Q: The target is acylphosphatase from Acaryochloris marina, and the binder is a nanobody.

Target sequence: MMPNIICLKAVISGKVQGVGYRYSTRAKAQSLGLVGWVRNLPDGRVEAMAEGERTQVDKLIEWFKQGPPAAEVSKVDVDEESLGEFRAFEILR

Starting nanobody: QVQLQESGGGLVQPGGSLRLSCAASGSVSSIIYMGWYRQPPGKQREWVATIYDEDLKYYADSVKGRFAISRDNAKNTVYLQMNDLKPEDTAVYYCNADTGSGSSWGQGTQVTVSS

Predicted structure:
């Protein structure tokens, strides 16, 4: 059976900047074998793009609901996206 | 798998200090961060502090300025220096480590702050 490779975009709301969210997201994504990126939005939210095997992407998305210990996540909005040409999981500015 | 062993709890007077230790063993290279939680009597476990490395540390508001988290990489040990202790700091303190695929927890060490 062929692997099910997907790309999801997540927007995370709450107390999610200045709490280690981007660092934790990159570390988590790397451990799951995922590629994509994570960044802070100007309005205080965090945005991430995660691509890889569906089971592993779903694990990352589920983790976003809690985030790192210092975070207070109020909402995670998720949309499917077209596959990208990512080579690693990066923190963007 | 990561195993965690806490130590350093005890009975202390208000205003006193304690240093907790948490030694990690097993698959320690997979650890993303370590930290401390506490469970006060009759209450839910609450977050205290997290360390990713010496340049990236976070604290709960209730302990900022009084507690300091640190790490000795050679010993795979994390410390919680607790100063200016107050009765409300009384709790079982639990060490925690996150590996990306799951969390590991110690068995806890009791801290009692009482006159």
């Amino acid at each position: 059976m062929m692997p099910n490779i997907i790309c999801l975009k997540a927007v995370i709301s709450g107390k999610v900047q200045g709490v280690g969210y981007r660092y934790s997201t990159r570390a988590k994504a790397q451990s799951l074998g995922l590629v994509g990126w994570v960044r802070n939005l100007p309005d205080g939210r965090v945005e991430a793009m995660a691509e890889g095997e569906r089971t592993q992407v779903d694990k990352l998305i589920e983790w976003f609901k809690q985030g790192p210990p210092a975070a207070e996540v109020s909402k995670v909005d998720v949309d499917e996206e077209s596959l990208g040409e990512f080579r690693a999981f990066e923190i963007l500015r | 798998q990561v195993q965690l062993q806490e130590s350093g709890g005890g009975l202390v007077q208000p205003g006193g200090s304690l240093r907790l230790s948490c030694a990690a063993s097993g698959s320690v290279s997979s650890i993303i961060y370590m930290g401390w939680y506490r469970q006060p009597p009759g209450k839910q476990r609450e977050w205290v502090a997290t360390i990713y490395d010496e340049d990236l540390k976070y604290y709960a508001d209730s302990v900022k300025g009084r507690f300091a988290i640190s790490r000795d990489n050679a010993k795979n040990t994390v410390y919680l220096q607790m100063n200016d202790l107050k009765p409300e700091d009384t709790a079982v303190y639990y060490c925690n480590a996150d590996t990306g695929s799951g969390s590991s927890w110690g068995q806890g060490t009791q801290v009692t702050v009482s006159s």

Where do they meet?

A: The site combines target helix residues, including Y23, S24, A27 and K28, with loops at G18 to G20 and G67 to A70. Numbering is sequential along each chain, with no antibody scheme. All structures and all gains or losses in binding are computed, and none has been checked experimentally.

Initially, the nanobody's CDR1 sets I32 against target A27 and Y33 against P69. In CDR2, T50 meets target P69, Y52 meets Y23 and S24, L56 meets Y23, and Y58 meets V19 and G20. Framework W47 covers target P69 and A70, while G100 in CDR3 reaches target K28.

Q: Taking this nanobody as the parent sequence, what does Y to W at position 52 do?

A: The predicted effect is negative. Y52 lies against target Y23 and S24 and hydrogen-bonds to S24, whereas the variant cannot be placed reliably. Tryptophan may be too bulky here.

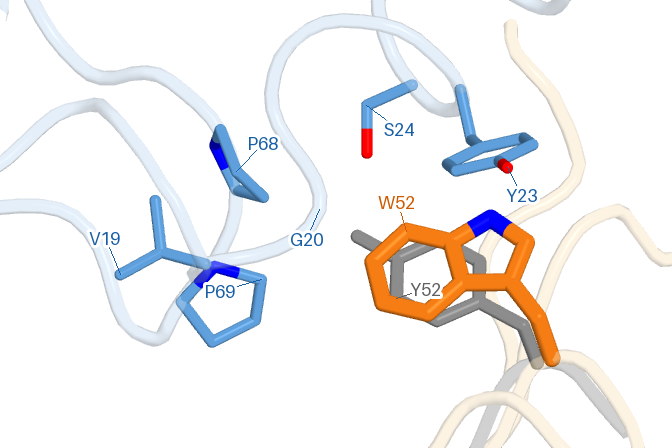
Y to W at position 52, with the old side chain gray, the new one orange and target residues, including Y23 and S24, blue. Only one of the repeated predictions is pictured each time, with dashes for its possible hydrogen bonds; the text goes by what most predictions agree on, which may be fewer bonds.

Q: And Y to M at position 58?

A: This replacement has a negative predicted effect. Y58 rests on target V19 and G20 and hydrogen-bonds to the G20 backbone. The variant's placement is uncertain, but a flat ring plausibly covers this loop better than a flexible chain.

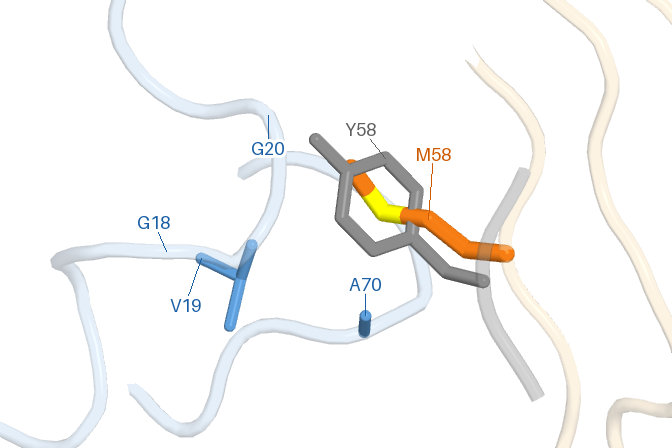
Y to M at position 58, beside target V19 and G20.

Q: What about L to E at position 56 with G to A at position 100?

A: The prediction is negative. In the parent sequence, L56 touches target Y23 and the G100 backbone hydrogen-bonds to target K28. No dependable complex emerges for the variant, so neither replacement can be singled out.

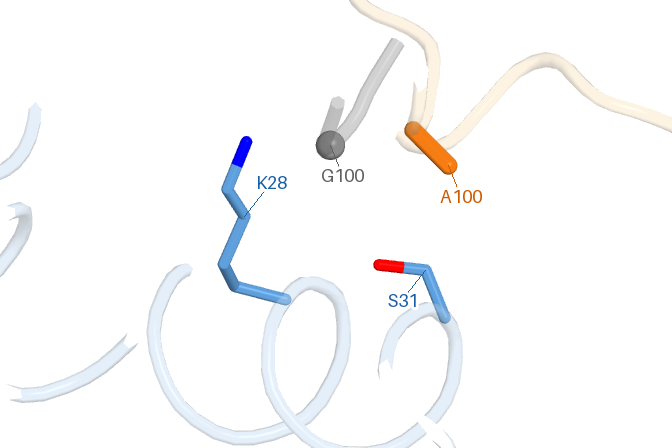
G to A at position 100, near target K28 and S31.

Q: How does Y to H at position 52 fare with L to F at position 56?

A: Their joint predicted effect is negative. Both original residues lean on target Y23, and Y52 also bonds to S24. The model leaves unresolved where the new rings would sit.

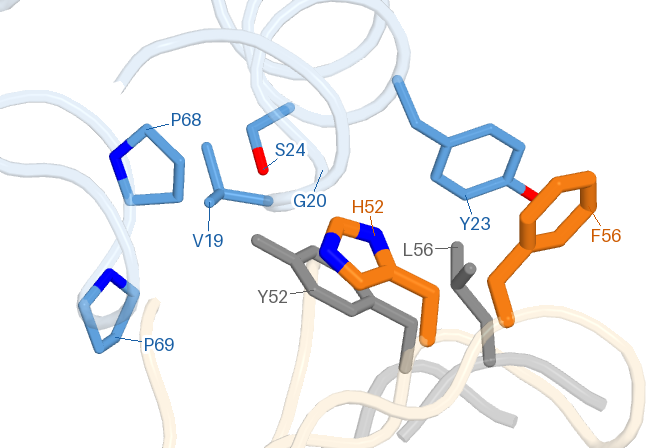
Y to H at position 52 and L to F at position 56, around target Y23 and S24.

Q: And Y to D at position 33 with Y to F at position 52?

A: This comes out negative in the prediction, with no trustworthy arrangement. Aspartate puts a charge where Y33 meets the nonpolar target P69, and phenylalanine lacks the hydroxyl available for bonding to target S24. Either could matter.

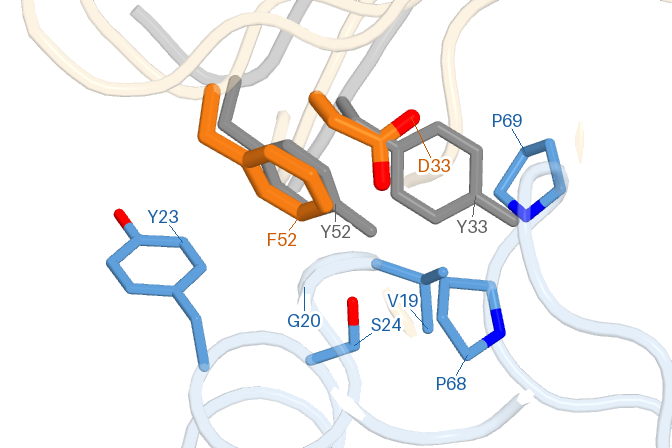
Y to D at position 33 and Y to F at position 52, near target S24 and P69.

Q: What does L to E at position 56 do alone?

A: Its predicted effect is negative. The variant has no settled position on the target, but a charged carboxylate is probably a poorer partner than leucine for the ring of target Y23.

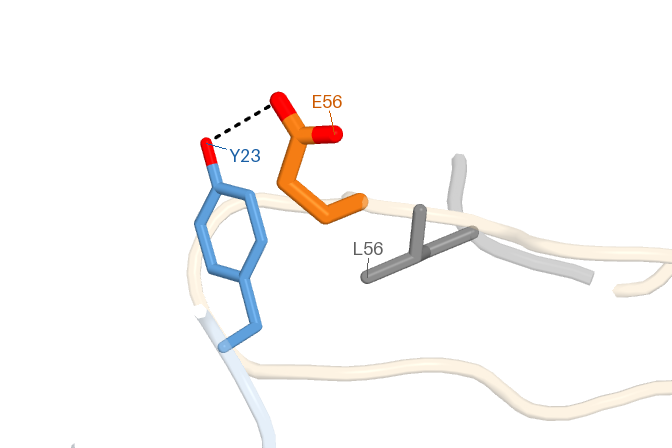
L to E at position 56, beside target Y23.

Q: What about Y to F at position 33 with G to N at position 100?

A: The computed effect is negative. The parent sequence uses Y33 against target P69 and the G100 backbone against target K28. The new contacts are too uncertain to explain the result.

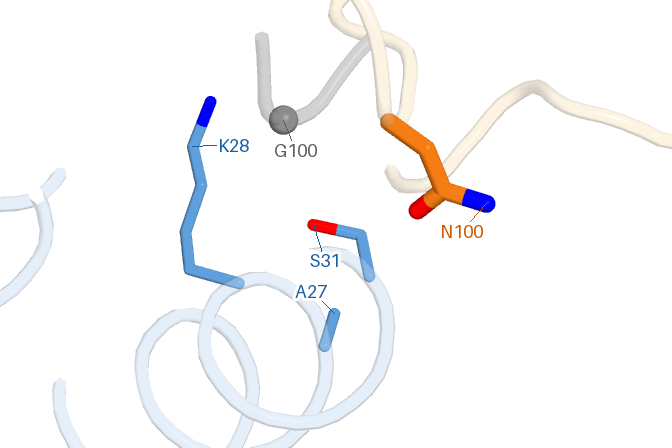
G to N at position 100, near target A27, K28 and S31.

Q: And T to M at position 50 with L to Y at position 56?

A: The pair is predicted to have a negative effect. T50 touches target P69 and L56 touches target Y23. Larger side chains might crowd these spots, though there is no reliable structure to show it.

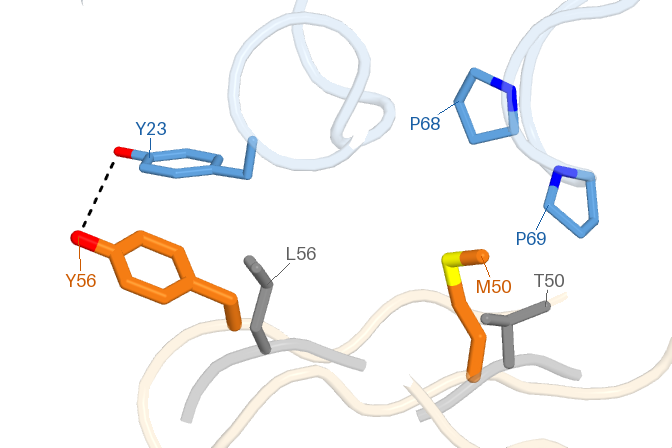
T to M at position 50 and L to Y at position 56, near target Y23 and P69.

Q: What happens with Y to G at position 33?

A: The predicted effect is positive, and this variant becomes the parent sequence. Y33 touches target P69, while glycine makes no consistent contact, so the local contacts do not explain the gain. Removing the ring may let neighbouring residues settle differently.

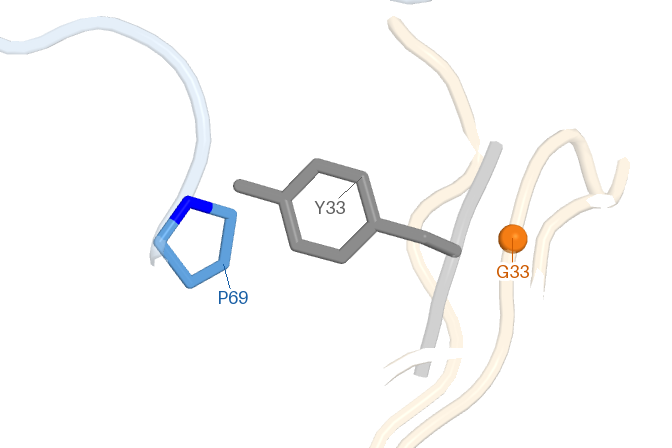
Y to G at position 33, beside target P69.

Q: From there, what about L to R at position 56 with Y to H at position 58?

A: The effect is predicted to be negative. R56 still meets target Y23 but brings its charge close to target R22. Y58 now spans target G18, V19 and G20 in the parent sequence, whereas histidine reaches only V19. Repulsion and reduced loop coverage may both contribute.

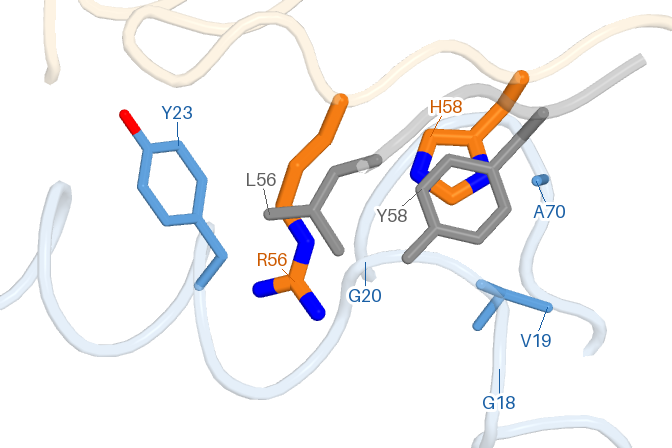
L to R at position 56 and Y to H at position 58, near target V19, G20 and Y23.

Q: And Y to F at position 58 with D to E at position 98?

A: Together they have a positive predicted effect, and both enter the parent sequence. F58 covers target G18, V19 and G20 as tyrosine does, suggesting that the hydroxyl is dispensable. In CDR3, E98 keeps the salt bridge that D98 makes with target K28. Its longer reach might help, but the replacements' contributions cannot be separated.

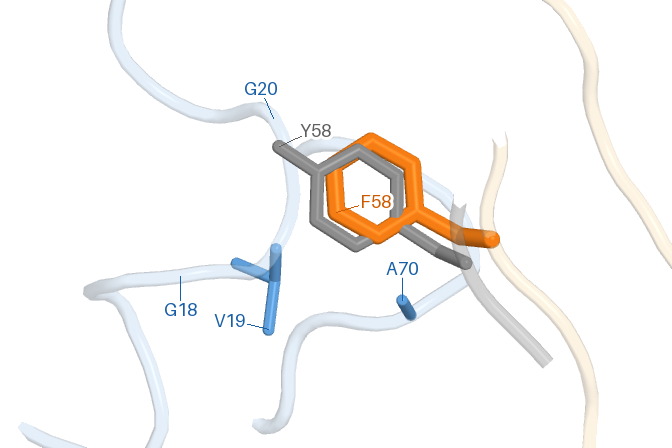
Y to F at position 58, beside target G18, V19, G20 and A70.

Q: What comes of I to M at position 32 with T to Q at position 99?

A: A negative effect is predicted. I32 touches target A27 and K28; methionine keeps A27 and adds a backbone hydrogen bond with Y23, but leaves K28. Q99 loses the backbone hydrogen bond that T99 makes to that lysine. The losses around K28 may outweigh the new bond.

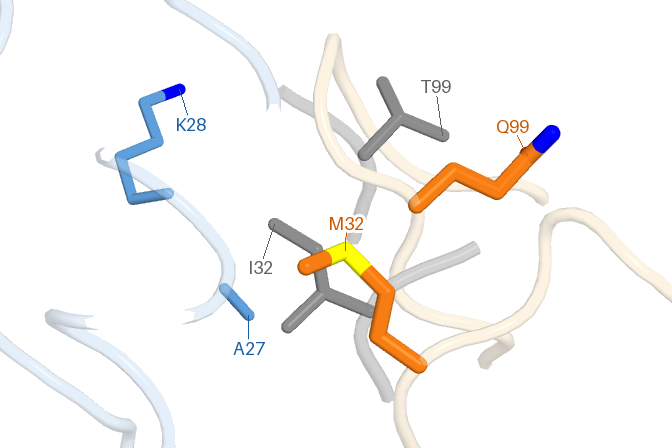
I to M at position 32 and T to Q at position 99, near target A27 and K28.

Q: And S to V at position 101 with G to R at position 102?

A: The modelled effect is negative. Both original residues only graze target K28. Valine brushes target K28 and L32, arginine finds no lasting partner, and binder F58 gains contact with target A70. These small shifts offer no clear explanation.

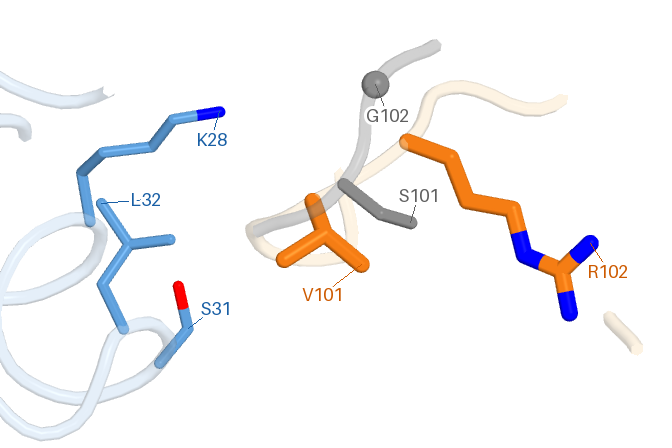
S to V at position 101 and G to R at position 102, near target K28, S31 and L32.

Q: What about L to F at position 56 by itself?

A: The predicted effect is strongly negative. Both side chains lie against target Y23, so the contacts alone do not account for it. Leucine's branched shape may fit where a rigid ring sits awkwardly.

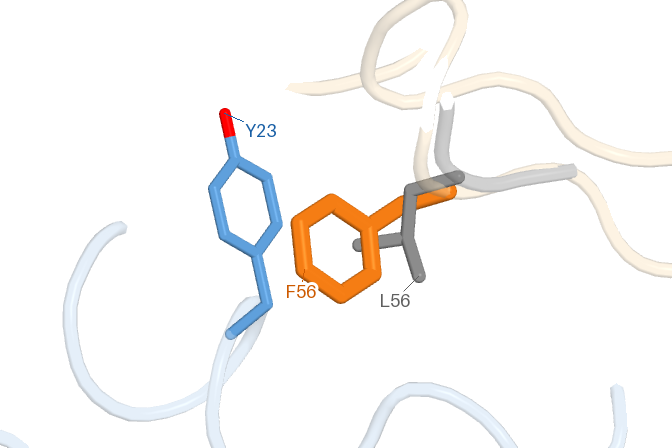
L to F at position 56, beside target Y23.

Q: And G to Y at position 33 with Y to M at position 52?

A: The prediction is positive, making this the new parent sequence. Unlike glycine, the restored Y33 touches target S24 and P69. M52 gives up tyrosine's hydrogen bond to S24 but nestles among target G20, Y23, S24 and P68, with a backbone hydrogen bond to Y23. Binder F58 also reaches target A70.

Since glycine is favored at 33 in the earlier setting, the value of Y33 seems to depend on its surroundings. Flexible methionine may accommodate it better, though no variant isolates that replacement.

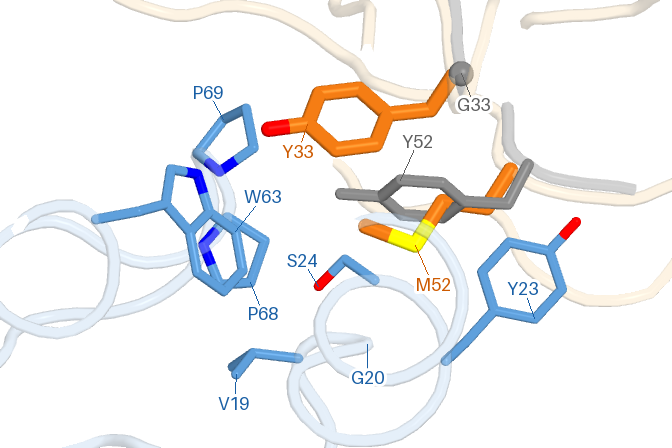
G to Y at position 33 and Y to M at position 52, among target Y23, S24, P68 and P69.

Q: What about E to I at position 98 with G to W at position 102?

A: The computed effect is large and negative. Isoleucine cannot keep the E98 salt bridge to target K28, and tryptophan adds bulk where glycine only skims that lysine. Both explanations are tentative because the variant cannot be positioned reliably.

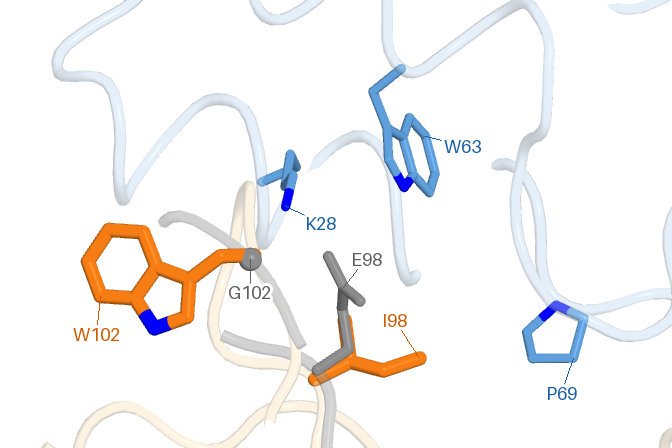
E to I at position 98 and G to W at position 102, overlaid on the parent sequence's pose near target K28, W63 and P69.

Q: And Y to P at position 33 with G to I at position 100?

A: This is strongly negative in the prediction, and the complex is uncertain. Proline removes the aromatic ring that meets target S24 and P69. Isoleucine restricts the backbone at 100, which could disturb its hydrogen bond to target K28.

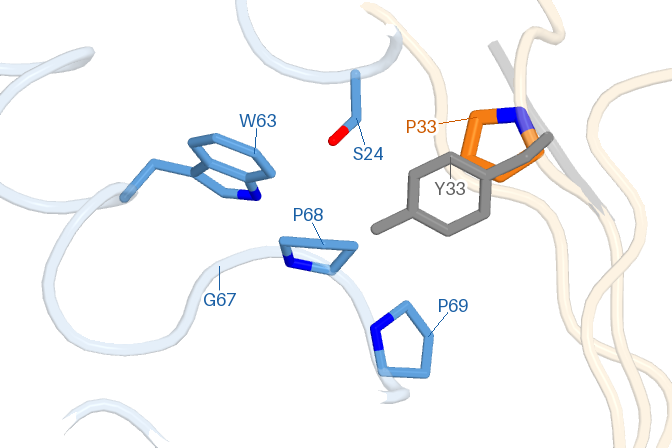
Y to P at position 33, overlaid on the parent sequence's pose near target S24, P68 and P69.

Q: How does M to W at position 52 fare with L to M at position 56?

A: They have a strongly negative predicted effect. W52 keeps target G20, Y23 and S24 but loses P68 and the backbone bond to Y23, while M56 still touches Y23. Elsewhere, binder I32 and E98 lose target K28 and binder Y33 loses target S24, although G100 gains a backbone hydrogen bond to target S31. The pair appears to shift the wider interface.

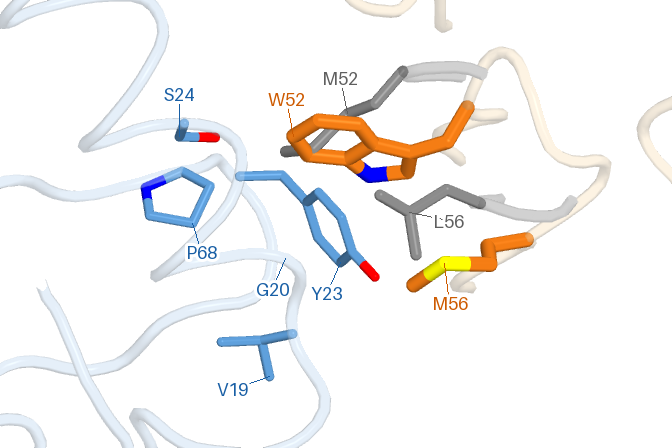
M to W at position 52 and L to M at position 56, near target G20, Y23, S24 and P68.

Q: And I to N at position 32 with L to F at position 56?

A: The predicted effect is negative by a wide margin. N32 keeps target A27 but loses K28, and the E98 salt bridge and T99 backbone bond to K28 also disappear. F56 still meets target Y23. That replacement is strongly unfavorable alone in an earlier parent sequence, so asparagine's share is unclear.

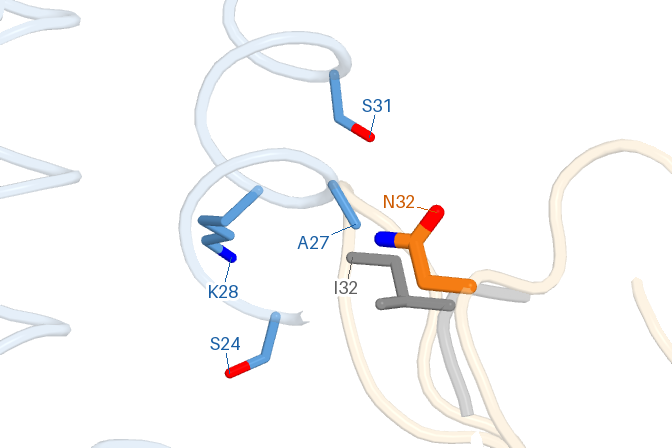
I to N at position 32, near target A27 and K28.

Q: Which design comes out best overall?

A: It carries Y to M at position 52, Y to F at position 58 and D to E at position 98, with tyrosine restored at 33. It is predicted to be far better than the start, and its interface is modelled with confidence.

Final sequence: QVQLQESGGGLVQPGGSLRLSCAASGSVSSIIYMGWYRQPPGKQREWVATIMDEDLKFYADSVKGRFAISRDNAKNTVYLQMNDLKPEDTAVYYCNAETGSGSSWGQGTQVTVSS

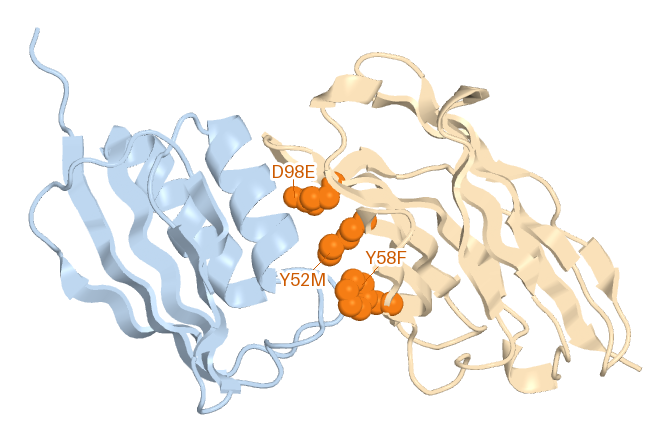
The final complex, with the target pale blue, the binder pale orange and side chains that differ from the start as orange spheres.

Q: What does this target want from a binder?

A: The predictions favor a closely fitted, largely nonpolar surface alongside polar contacts to target K28. That means flexible methionine at 52, paired with tyrosine at 33, between the target's S24 and its P68 and P69 loop. Leucine at 56 suits target Y23, phenylalanine at 58 covers target V19, G20 and A70, and the unvaried W47 rests on P69 and A70. Target K28 is held by binder I32, an acidic side chain at 98 and the backbone at 99 and 100.

The predictions most clearly disfavor tryptophan at 52, glutamate or phenylalanine at 56, and methionine at 58. They also suggest preserving the K28 contacts and the glycines at 100 and 102, although that evidence comes only from paired replacements.